Interviewer: How does a nanobody grip a surface where greasy side chains sit among charged ones? That is the problem posed by this site on YhcF, a GntR-family transcriptional regulator.

The target: MDESRPIFVQIAEQIENDIIAGILPEEGQVPSTNEFAAFHRINPATAGKGVNLLVDDGVLYKKRGIGMFVAAGARDRLVAKRRDQFQSEYVRPLVTEAGKLGISETQLVEMIRQEGAE

The starting nanobody: QVQLQESGGGLVQAGGSLRLSCAASGTTSSISAMGWYRQAPGKERELVAGIFSSGYKIYADSVKSRFTISRDNAKNTVYLQMNSLKPEDTAVYYCAALLRDSADPEYWGQGTQVTVSS

Designer: Initially, binder A33, Y37, L47, F52 and I58 surround target F39, while binder Y56 hydrogen-bonds to target D18. Numbering is sequential along each chain, not an antibody scheme. All structures and outcomes here are computed, not measured.

Interviewer: The first trial makes S54->R and K57->A in CDR2. S54 grazes target Q29; K57 has no steady contact. Is the pair affinity-enhancing, affinity-reducing or neutral?

Designer: Affinity-enhancing, as predicted, so it becomes the running best. R54 hydrogen-bonds to target Q29, and A57 brushes target D18. Arginine's reach may help, but neither edit is isolated.

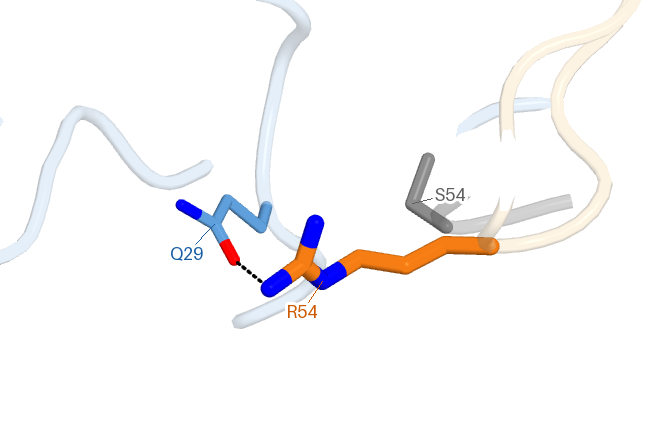
S54->R beside target Q29, with the old side chain gray, the new orange and target residues blue. Dashes in these pictures mark polar contacts in a single prediction; the text goes by what most predictions agree on, which may be fewer bonds.

Interviewer: Do I51->A and R54->Q help or hurt? I51 skims target F39, and R54 has that hydrogen bond.

Designer: Neither, computationally, so the running best stands. A51 still skims F39, while Q54 only brushes target Q29, V30 and P31. The bond seems dispensable.

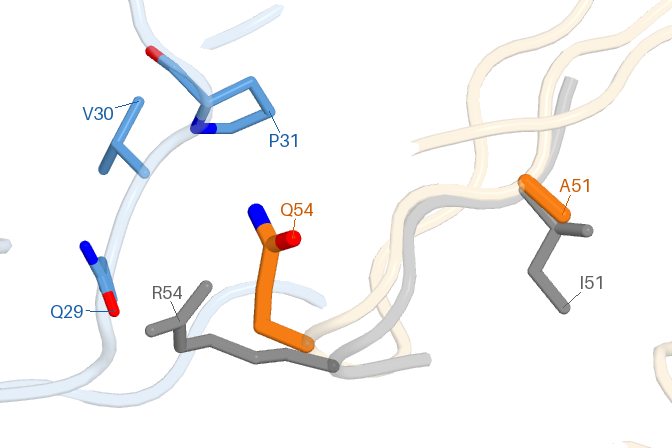
R54->Q and I51->A, with target Q29, V30 and P31.

Interviewer: Binder M34 grazes target F39, and A103 in CDR3 rests on target N34 and P44. Do M34->Y and A103->W gain or lose affinity?

Designer: Predicted affinity is about unchanged, and both are dropped. The rings find no new partners, so their bulk apparently adds little.

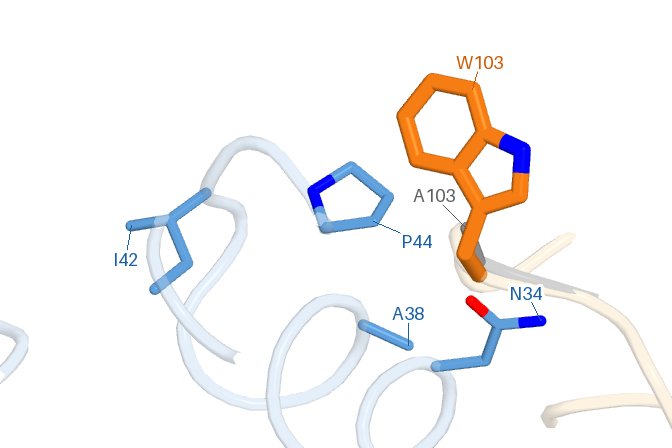
A103->W with target N34, A38, I42 and P44.

Interviewer: How would you classify M34->F alone, at that same glancing contact?

Designer: Neutral in the model, and not kept. A backbone hydrogen bond appears between binder A103 and target A38, but F34 stays marginal, probably facing the nanobody's core.

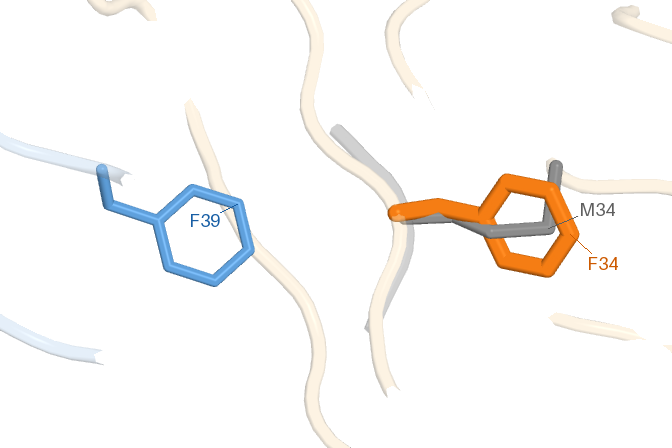
M34->F with target F39.

Interviewer: In CDR2, F52 lies against target P31, E35 and F39, and I58 against target Q14 and F39. Do F52->Y and I58->E help or hurt?

Designer: They hurt badly in the prediction, which cannot place the binder reliably. Both add polarity beside F39, where shedding water could be costly.

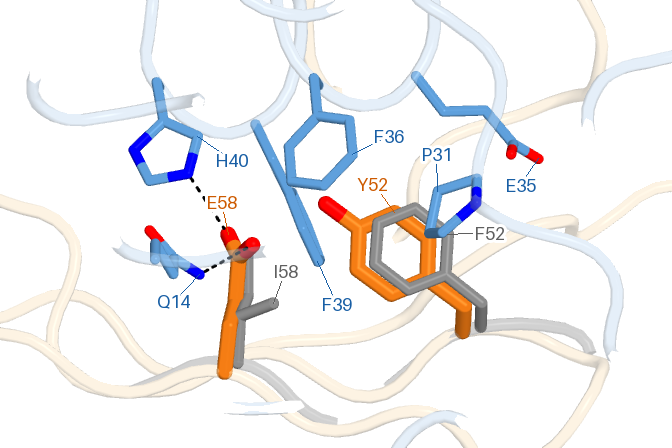
F52->Y and I58->E, with target Q14, P31, E35, F36, F39 and H40.

Interviewer: Pair F52->Y with D101->I, whose aspartate in CDR3 brushes target N34. Gain or loss?

Designer: A large predicted loss, again with no trustworthy pose. Suspicion falls on the shared tyrosine, though D101->I could contribute.

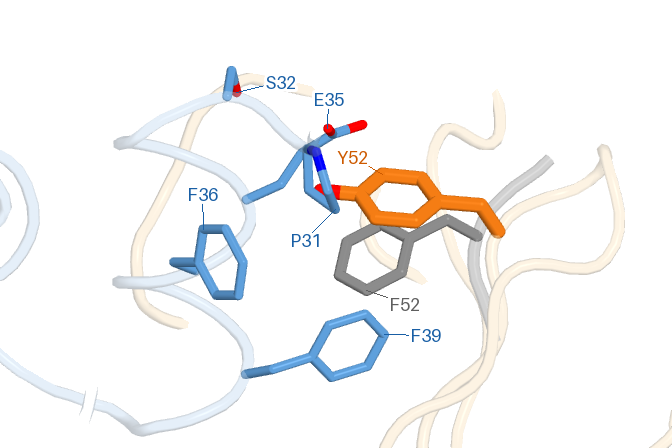
F52->Y, laid onto the earlier design's pose, with target P31, S32, E35, F36 and F39.

Interviewer: Classify M34->F with I58->W. M34 skims target F39; I58 meets target Q14 and F39.

Designer: Computed as neutral, so neither stays. F34 remains marginal. W58 reaches target I11, Q14, F36 and H40, hydrogen-bonding to H40, but leaves F39. The trade may simply balance.

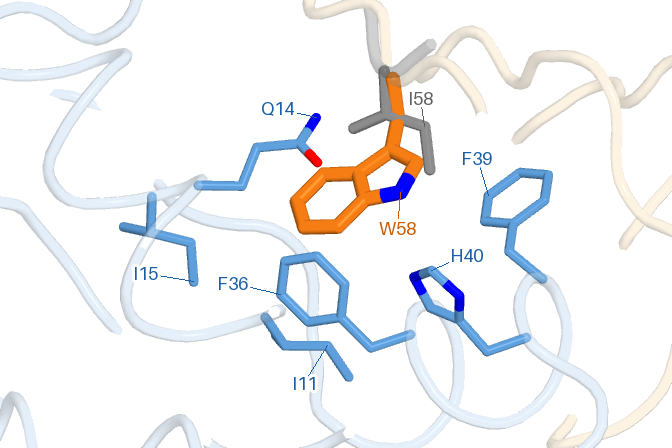
I58->W with target I11, Q14, I15, F36, F39 and H40.

Interviewer: Does F52->Y help or hurt alongside D104->H, where the aspartate grazes target A38?

Designer: The pair is predicted to hurt. Both positions keep their partners, and binder L98 and A103 even gain contacts, so contacts don't explain it. All three Y52 variants fare worse, suggesting an unwelcome hydroxyl, though it never appears alone.

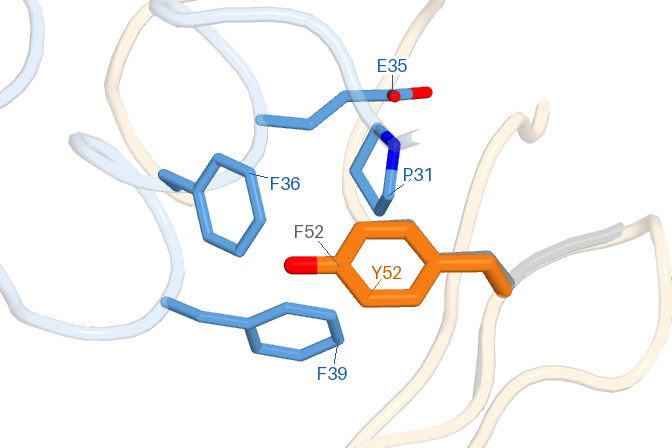
F52->Y with target P31, E35, F36 and F39.

Interviewer: A33 in CDR1 presses on target F39; E106 in CDR3 has no steady partner. Do A33->G and E106->L gain or lose affinity?

Designer: They gain predicted affinity and join the running best. G33 only grazes F39, while L106 and binder W108 settle against target R41, plausibly along its hydrocarbon stem. Binder F52 adds target F36 and binder L98 adds F39, though binder S32 loses its hydrogen bond to target E35. Credit belongs to the pair.

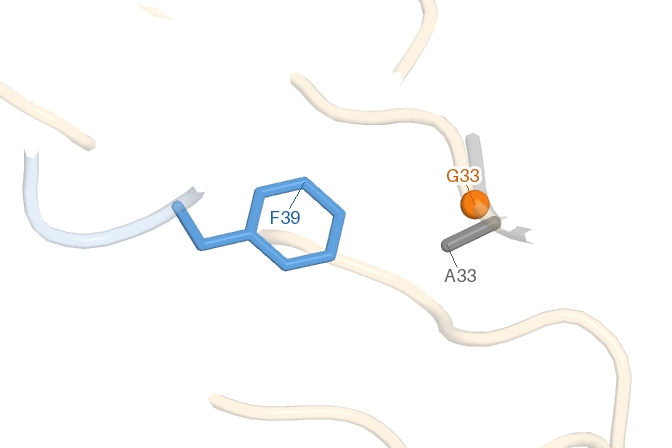
A33->G with target F39.

Interviewer: How do you classify D101->E, at a position now without steady contact?

Designer: Predicted neutral, and not retained. Glutamate keeps the charge and finds no partner either.

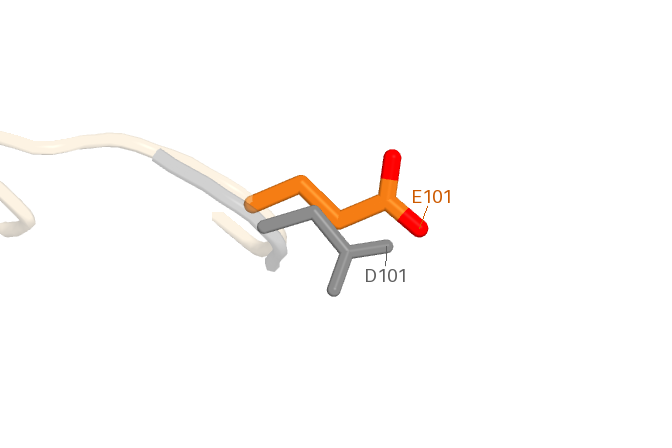
D101->E, with no target residue close enough to draw.

Interviewer: In CDR3, L98 covers target E35, A38 and F39, and L106 meets target R41. Do L98->R and L106->E help or hurt?

Designer: They hurt greatly in the model, leaving the binding mode uncertain. Opposite charges nearby look inviting, but these positions probably favor nonpolar contact. Earlier designs dock with E106, which casts suspicion on R98 without isolating it.

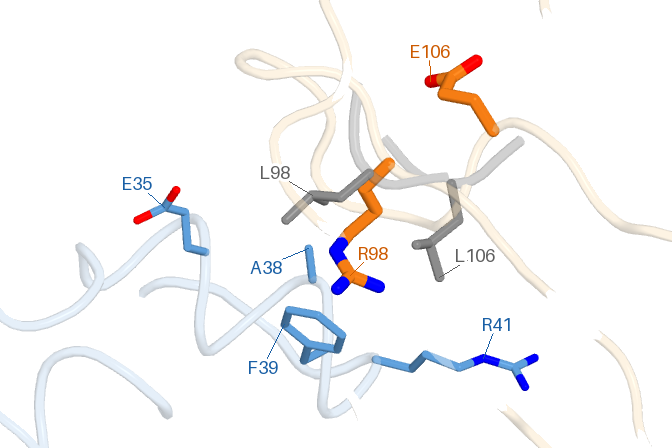
L98->R and L106->E, with target E35, A38, F39 and R41.

Interviewer: Binder G35 in CDR1 just brushes target F39. Does G35->W gain or lose affinity?

Designer: It gains, by prediction, and is carried forward. W35 spreads over target E35, A38 and F39, probably filling space that glycine leaves empty. Binder R45 gains a hydrogen bond to target R41 involving backbone. In exchange, binder Y37, F52 and R54 lose packing against target F39, F36 and Q29, respectively.

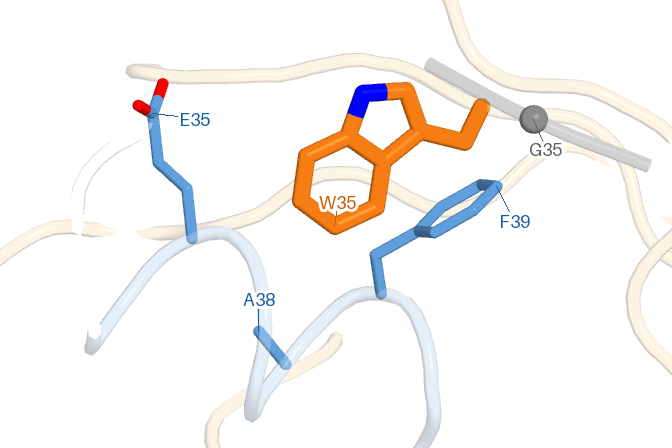
G35->W with target E35, A38 and F39.

Interviewer: Classify S29->D with W35->G. Binder S29 has no steady partner, and W35 makes the contacts just described.

Designer: Affinity-reducing in the prediction. D29 finds no partner and G35 merely skims F39. Binder F52 and R54 recover contacts, but R45 loses its bond. Removing the indole is the likely cause, mirroring the previous trial.

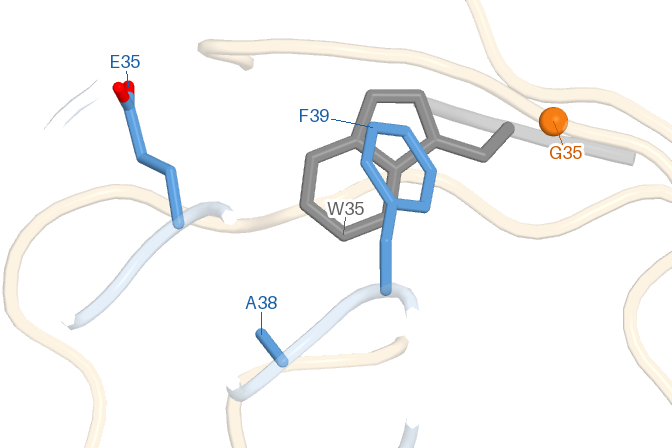
W35->G with target E35, A38 and F39.

Interviewer: Y56 in CDR2 hydrogen-bonds to target D18 and nestles against target I23, L24 and P31. Does Y56->W help or hurt?

Designer: It hurts, computationally. W56 keeps the D18 bond but swaps I23 for target F36. Binder R54 regains its Q29 bond, yet binder W35 and F52 both lose target E35. The larger ring may displace its neighbors.

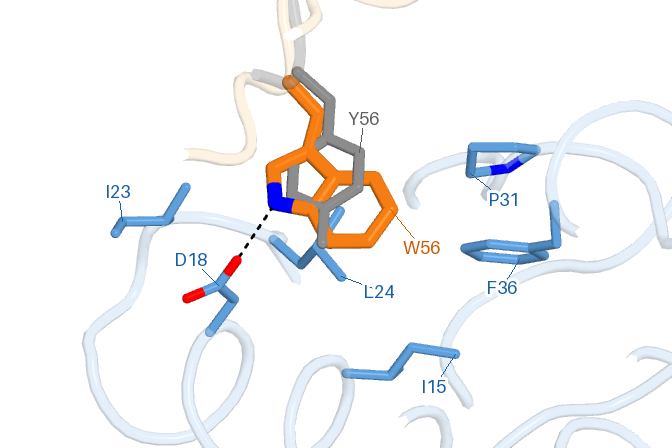
Y56->W with target I15, D18, I23, L24, P31 and F36.

Interviewer: G50 in CDR2 also grazes target F39. Gain or loss for G50->Y?

Designer: A severe predicted loss, with no dependable placement. There is probably no room for a side chain this large so near F39.

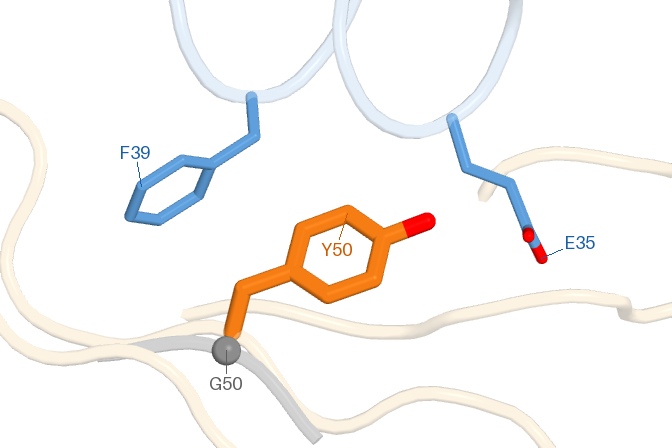
G50->Y with target E35 and F39.

Interviewer: Classify G50->E with Y56->L, replacing that glycine and the tyrosine bonded to target D18.

Designer: Strongly affinity-reducing in the model, with the pose unresolved. Glutamate may crowd position 50 too, and leucine cannot hydrogen-bond to D18. Either could be responsible.

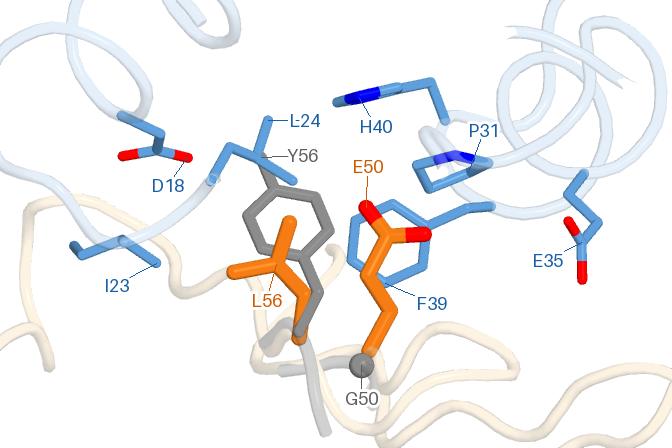
Y56->L and G50->E, laid onto the earlier design's pose, with target D18, I23, L24, P31, E35, F39 and H40.

Interviewer: Which design is best overall?

Designer: The one carrying A33->G, G35->W, S54->R, K57->A and E106->L. It is predicted to bind far better than the start, with a confidently modelled interface.

Its sequence: QVQLQESGGGLVQAGGSLRLSCAASGTTSSISGMWWYRQAPGKERELVAGIFSRGYAIYADSVKSRFTISRDNAKNTVYLQMNSLKPEDTAVYYCAALLRDSADPLYWGQGTQVTVSS

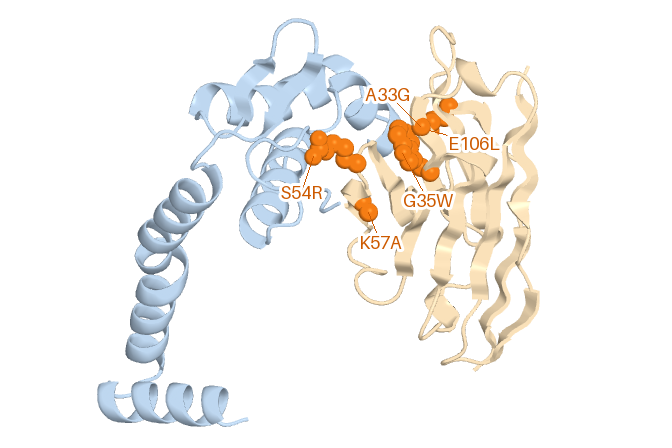
The final complex, with the target pale blue, the binder pale orange and changed side chains as orange spheres.

Interviewer: What does this target want from a binder?

Designer: The predictions favor a nonpolar cradle for target F39, built from binder W35, L47, F52 and I58, with L98 alongside on target E35 and A38. Binder Y56 suits the mixed patch, offering a hydroxyl to target D18 and a ring to I23, L24 and P31. Binder Y37 hydrogen-bonds to F39's backbone and joins R45, L106 and W108 around target R41.

They favor keeping glycine at binder position 50 and avoiding tryptophan at 56. Less certainly, since those edits come in pairs, they disfavor a hydroxyl at 52 and charges at 58 or 98. Bulk seems to pay where it fills a gap, as at 35, and to add little at 34 or 103.